Interviewer: A tryptophan stands out in this site, on a helix of the target, a tetratricopeptide repeat-containing protein from Bacteroidales. We start from a 63-residue minibinder.

The target is: MRKLSFPSYTKKGRLAYSVIEHESGAKLLKGFYLDSSINEDCFFIQYFVQSLFDPFPHLNFSLGNRLGGHLNPSEIDKINNMLNSFKEFERLTCFSDYIPFLNAHPYYGSDVSRLKCYAFHYYLQSDFENSRIYFNKILDFETHPNSDWFEDDINIAREFVGFLDSYSYDKGQERLLQWQKETIRNLKLDI

The starting binder is: MRLTKEEVREIVKKMFKEYKDGFSFDEFIEAAEEVLKELGVDEDQLDPIMYYAVYLYNKYRPI

Backbone model:
Amino acid sequence: MRKLSFPSYTKKGRLAYSVIEHESGAKLLKGFYLDSSINEDCFFIQYFVQSLFDPFPHLNFSLGNRLGGHLNPSEIDKINNMLNSFKEFERLTCFSDYIPFLNAHPYYGSDVSRLKCYAFHYYLQSDFENSRIYFNKILDFETHPNSDWFEDDINIAREFVGFLDSYSYDKGQERLLQWQKETIRNLKLDI
Amino acid sequence: MRLTKEEVREIVKKMFKEYKDGFSFDEFIEAAEEVLKELGVDEDQLDPIMYYAVYLYNKYRPI
């Protein structure tokens, strides 16, 4: 990471990141993660986008992809040229670009997690009609076999529908910002 | 066929042992789906299993 060129990115350990902030204080992480194999003297890079207000105690690579192939540390100029030609974040410069970005890119993992991304982002942008639609789609999983595996997200959806029903919009925003403080601490981010 | 969370943990652990070059997240998800389909996991359990497998992958990535 130290020899790699990430202009305008904060470097920490395996991570290079920048932050997009919403007026509420909610933060979106744009990142590159350097990963390596125990059996090889090489590495690879993956890029990702993570909503820091989503209560998840780890980095979340679901919205992202591998960048290039296996890389040799001796090929610094090649790697920096690859990073300089990276364009996937070109149209992700402000908070409101997130939903168009999510629509245009594959989301790897479960349907429930993708729905939550929409629900939270619509909520923060005061599109409470769409936010409710997406939280209700999560609640539909309550009747599926193994719904207990989604229990945390079902409980989140129920809580936020409650805030929407009572017009307690500020409570939802406060909840998200509190989760964000925990995420920043868990990921050891300098922000 | 239906799996428990413990069985999913063992499958994921075996995948990481067998693929020592490392998985990017997208490669991991695709490989996990293939393994689950080869095992004959019930279609309606695939999404819950992937939800948990995502957590496991991300948990094992040092900051």

How do the two meet?

Designer: The structures and outcomes are all computer predictions, with nothing measured in a lab. That tryptophan, target W149, meets the binder's first and third helices. The second helix lies against target Y108, and the tail reaches target Y33 and D35.

Interviewer: Do the binder mutations G22->R, D26->H, K59->A and R61->K together improve affinity?

Designer: Yes, predicted affinity is better, and this mutant becomes the parent sequence. In helix 2, D26 rests only against target Y108. Histidine adds target Q46, G64 and N65, and hydrogen-bonds to the backbone of F61, G64 and N65. Loop residue R22 only grazes the target, A59 still touches target H58, and K61 keeps the salt bridge to target D35. H26 looks the likeliest contributor, but no mutant isolates it.

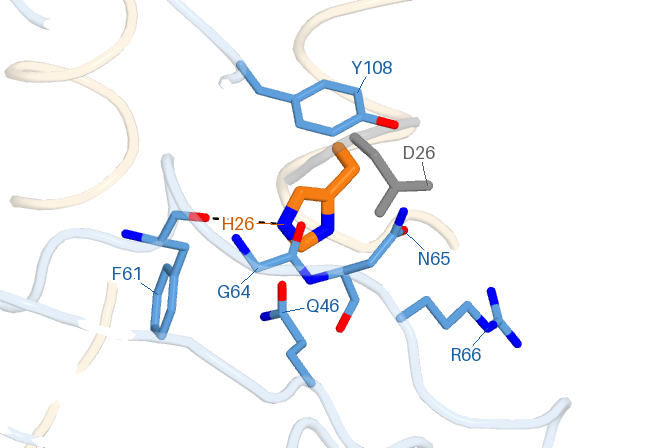
Binder D26->H, with the old side chain gray and the new one orange, among target Q46, F61, G64, N65 and Y108 in blue. Dashes in these pictures mark polar contacts in a single prediction; a bond that most other predictions lack is treated as absent in the text.

Interviewer: Is the P48->G mutant worth pursuing for binding?

Designer: No, it is predicted to bind far worse. This helix 3 proline nestles against target N146, W149 and F150, which glycine hardly reaches. Removing the ring probably leaves that aromatic patch poorly covered, and glycine may also loosen the helix.

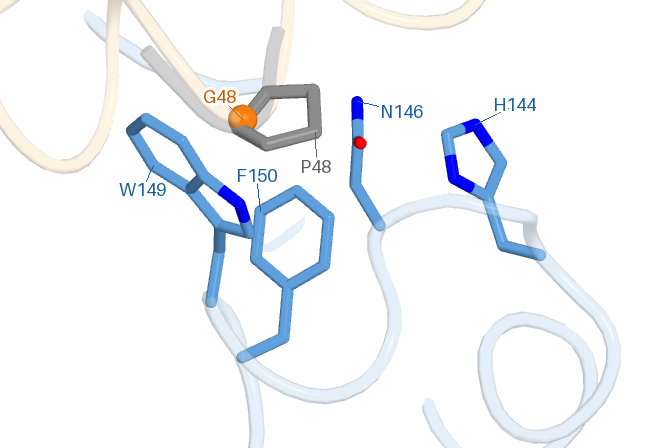
Binder P48->G beside target H144, N146, W149 and F150.

Interviewer: How would you categorise K61->A?

Designer: Affinity-reducing, in the prediction. This lysine in the binder's tail lies along target Y33 and F61 and pairs with D35. Alanine loses the salt bridge and most of the packing, so either charge or length could matter.

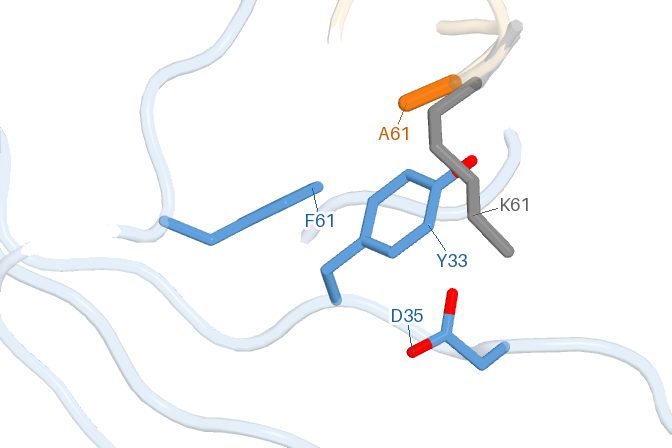
Binder K61->A with target Y33, D35 and F61.

Interviewer: Do K5->R, E27->K, Y55->M and K61->D give better affinity than the parent sequence has?

Designer: No, predicted affinity is poorer. Binder R5 stays on target W149, and M55 keeps target F56 and P57 but loses H58. The charge reversals remove salt bridges to target R66 and D35, and put binder D61 near that negative D35. Mismatched charge is a plausible cause, though the effects can't be separated.

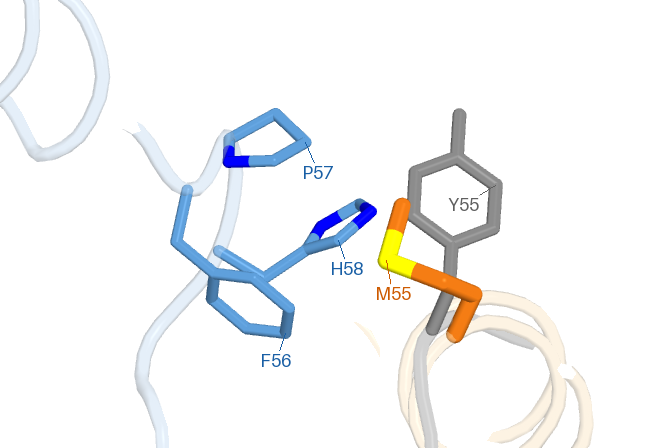
Binder Y55->M with target F56, P57 and H58.

Interviewer: Is a mutant with R2->N, D21->E, E27->L and Q45->E worth pursuing?

Designer: No, its modelled binding is much worse. Binder N2 loses the hydrogen bond to target N146, E45 scarcely touches that same residue, and L27 cannot pair with target R66. Binder E21 trades packing against target S37 for a backbone hydrogen bond with I38. The losses presumably outweigh the gains, but none can be singled out.

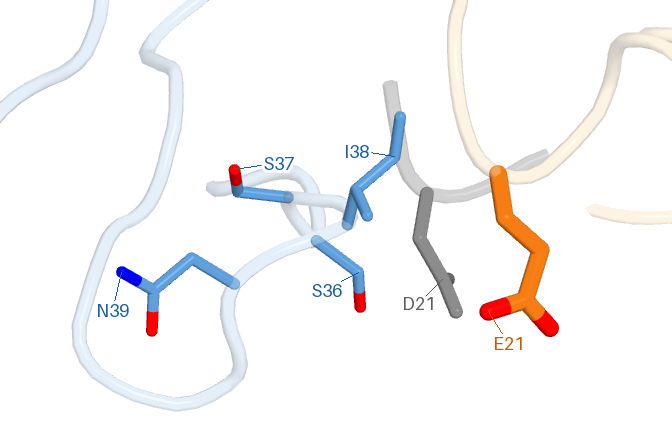
Binder D21->E near target S36, S37, I38 and N39.

Interviewer: Which category does I49->M fall into?

Designer: Strongly affinity-reducing, as computed. In helix 3, I49 presses against target W149, whereas methionine finds no stable contact. Binder Q45 and Y51 lose some packing too. Hydrophobicity alone seems insufficient here, and the stiffer, branched isoleucine may fit the tryptophan better.

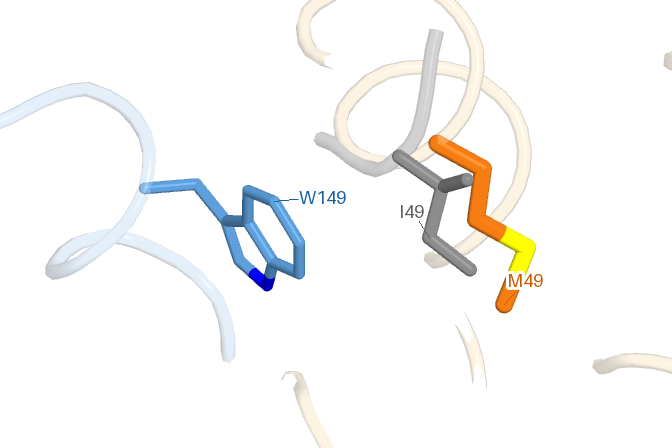
Binder I49->M beside target W149.

Interviewer: Does combining E27->S, D44->P, P48->D and K61->Y improve affinity?

Designer: No, the prediction is far poorer, and it gives no reliable placement of the binder, so I can't describe new contacts. The mutations remove the partners of target R66 and D35, and put a charge where proline met target W149 and F150. Any of that could contribute, as could the new proline in helix 3.

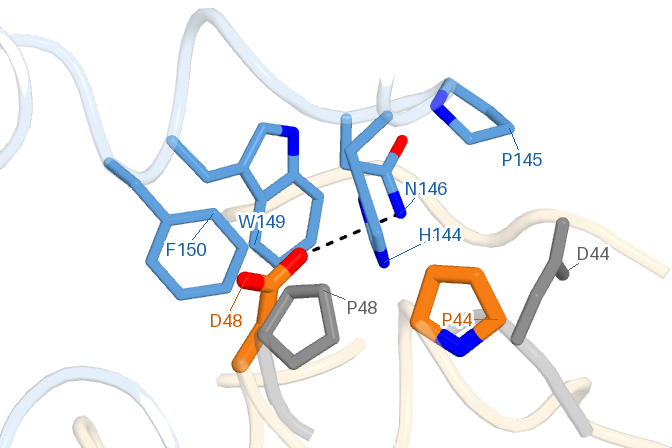
Binder P48->D and D44->P with target H144, P145, N146, W149 and F150.

Interviewer: Is Y52->L worth pursuing for binding?

Designer: Yes, it is predicted to bind better, and it joins the parent sequence. In helix 3, tyrosine lies against target W149, while leucine only brushes it. Binder Y55 also loses contact with target H58. The contacts don't explain the gain, though leucine generally suits a helix well.

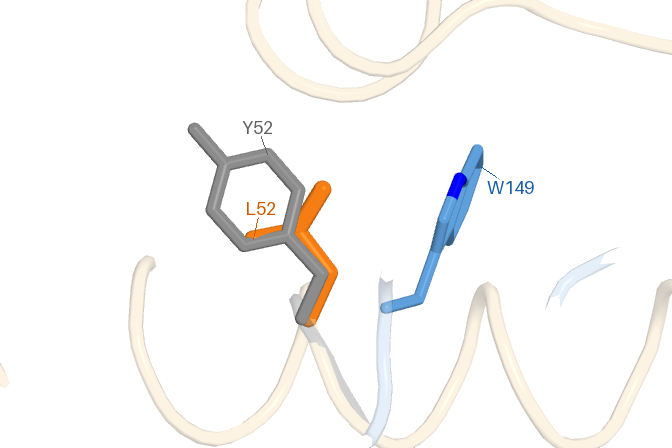
Binder Y52->L next to target W149.

Interviewer: How do you categorise D21->A, D47->S, V54->I and K61->D together?

Designer: Strongly affinity-reducing, by prediction. Binder A21 lets go of target S37 and I38. Binder S47 keeps a hydrogen bond to the target's D111 backbone but loses its packing, and D61 gives up target Y33, F61 and D35. Binder I54 gains target Y108, apparently too little to compensate. The damage may well be shared.

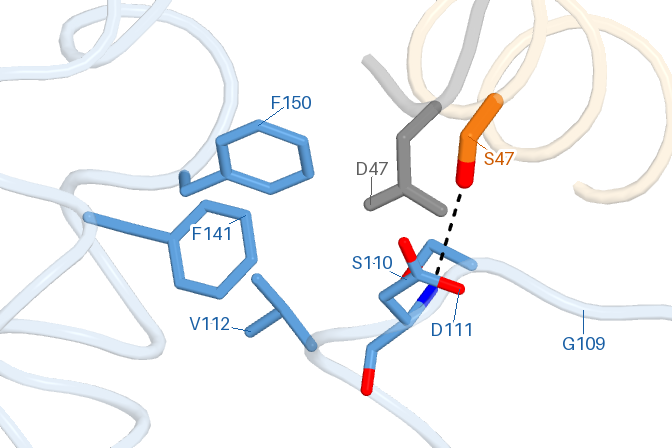
Binder D47->S with target S110, D111, V112, F141 and F150.

Interviewer: Does Y51->E give better affinity than the parent sequence has?

Designer: No, far poorer predicted affinity. This helix 3 tyrosine contacts target S110, W149, F150 and D153, and hydrogen-bonds to D153. Glutamate keeps S110 and F150, even hydrogen-bonding to the serine, but loses W149 and brings negative charge near D153. Lost aromatic packing and repulsion probably both count.

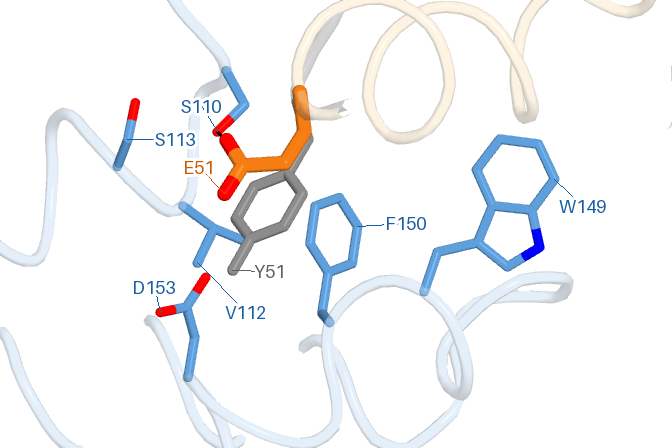
Binder Y51->E among target S110, W149, F150 and D153.

Interviewer: Is Y55->F worth pursuing?

Designer: Not for binding, which is predicted to stay about the same. Either ring sits against target F56 and P57 from helix 3, so the hydroxyl seems dispensable. The parent sequence keeps tyrosine.

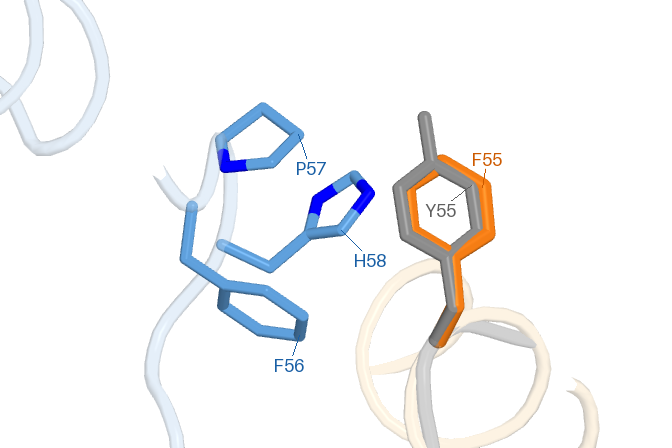
Binder Y55->F beside target F56, P57 and H58.

Interviewer: What category fits D47->E?

Designer: Affinity-neutral, as modelled, so D47 stays. In helix 3, aspartate touches target S110 and D111 and hydrogen-bonds to the D111 backbone. Glutamate does the same and also reaches target F141 and the V112 backbone, still near D111's like charge. Extra contacts need not bring a benefit.

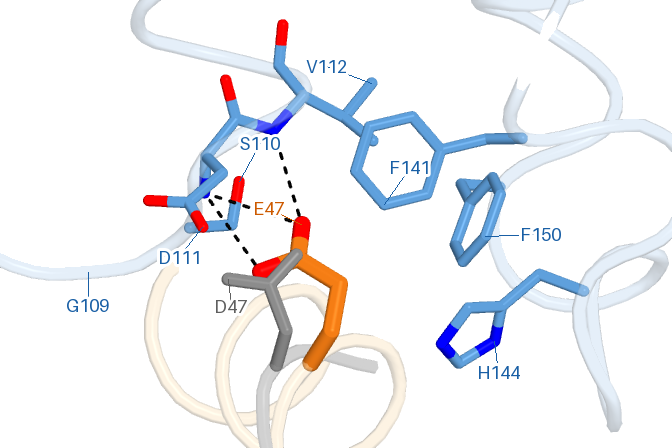
Binder D47->E with target S110, D111, V112 and F141.

Interviewer: Does F16->L improve affinity?

Designer: No, computed affinity is poorer. Neither residue makes a lasting target contact from this helix 1 position, so direct contacts offer no explanation. Phenylalanine may support the binder's own fold, which would fit binder H26 losing its packing against target Q46.

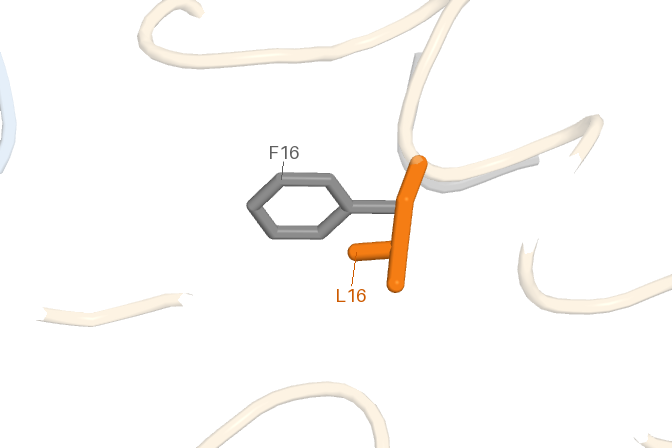
Binder F16->L, with no target residue close enough to be drawn.

Interviewer: Is the S24->K mutant worth taking further?

Designer: No, it is expected to bind far worse. In the loop before helix 2, both residues contact target F44 and R66, but binder H26 and N58 lose packing against target Q46 and L59, respectively. My inference is that a long, positive side chain beside R66 disturbs how the binder sits.

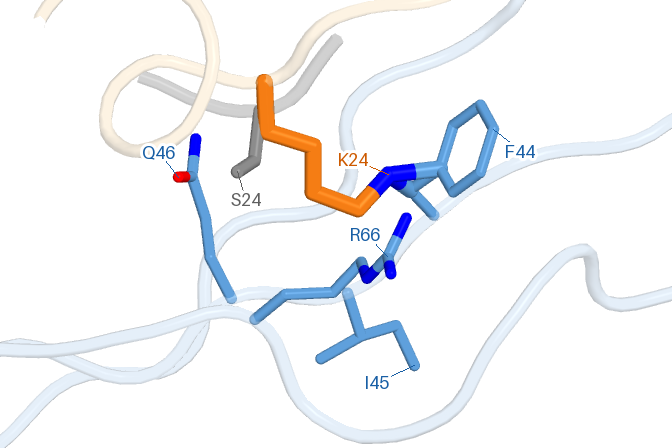
Binder S24->K near target F44, I45, Q46 and R66.

Interviewer: How would you classify P62->N?

Designer: Affinity-reducing, in the model. The backbone of this tail proline hydrogen-bonds to target Y33, while asparagine holds no consistent contact. Binder F25 and H26 lose hydrogen bonds as well. Proline's rigidity may keep the tail in a useful shape.

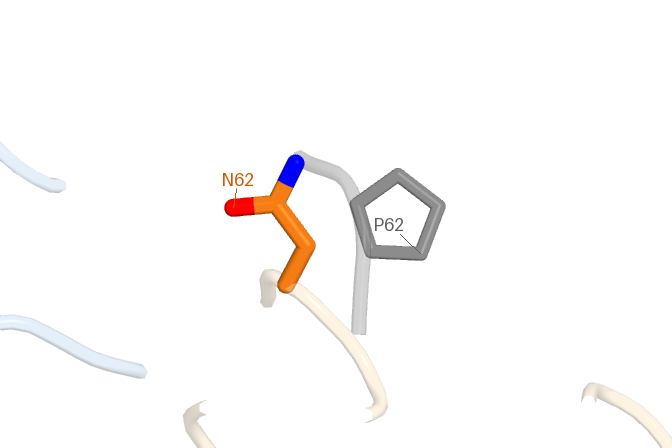
Binder P62->N, with the old binder laid onto the new pose and no target residue close enough to be drawn.

Interviewer: Does D47->Y beat the parent sequence for affinity?

Designer: No, predicted affinity is much poorer. Tyrosine keeps aspartate's contacts with target S110 and D111, adding F150 and a hydrogen bond to the V112 backbone. Across the interface, though, binder F25 loses its hydrogen bond to target Q46 and its packing against S62, and binder H26 slips off Q46. Since glutamate is tolerated, the bulky ring may be shifting the whole binder.

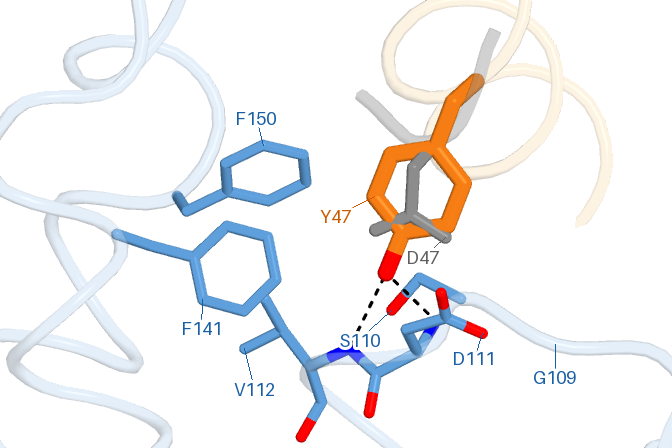
Binder D47->Y with target S110, D111, V112 and F150.

Interviewer: Is Y57->H worth pursuing?

Designer: Not for binding, as the prediction is essentially unchanged, so Y57 stays. This helix 3 tyrosine touches target F61, and histidine has no settled contact. Binder N58 picks up F61, which may compensate.

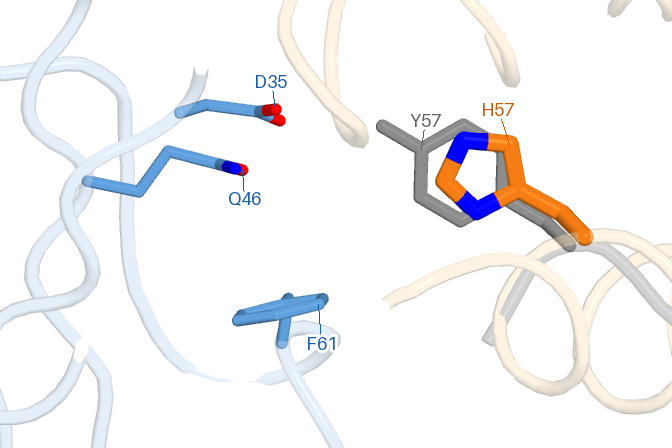
Binder Y57->H with target D35, Q46 and F61.

Interviewer: Which design comes out best overall?

Designer: The one carrying G22->R, D26->H, Y52->L, K59->A and R61->K. It is predicted to bind better than the start, with a confidently modelled interface.

Its sequence is: MRLTKEEVREIVKKMFKEYKDRFSFHEFIEAAEEVLKELGVDEDQLDPIMYLAVYLYNAYKPI

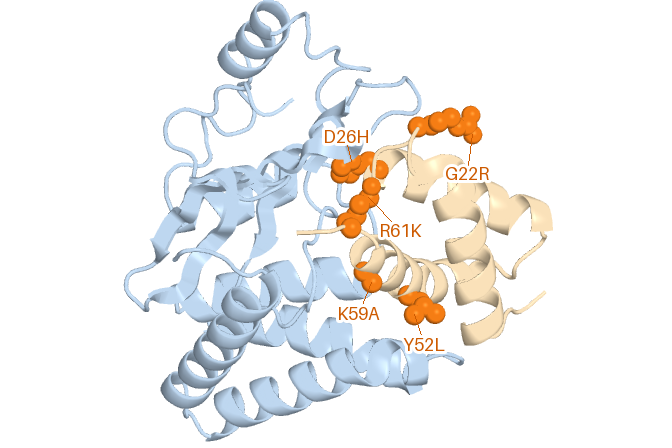
The final complex, with the target pale blue, the binder pale orange and the side chains that differ from the start as orange spheres.

Interviewer: What does this target want from a binder?

Designer: Around target W149 and F150, the predictions favor closely fitting side chains: proline at binder position 48, isoleucine at 49 and tyrosine at 51, which also hydrogen-bonds to target D153. At binder position 52 they prefer leucine to tyrosine.

Along the target's strands, they favor a small serine at binder position 24, a long positive side chain at 61 facing target D35, and proline at 62. Histidine at 26, bonding to the target backbone, and glutamate at 27, pairing with target R66, also look useful, though that evidence comes only from combined mutations.

The predictions tolerate either acid at binder position 47, phenylalanine at 55 and histidine at 57. They argue against lysine at 24, tyrosine at 47, glycine at 48, methionine at 49, and acids facing target D153 or D35. They also favor keeping binder F16, even though it makes no stable contact with the target.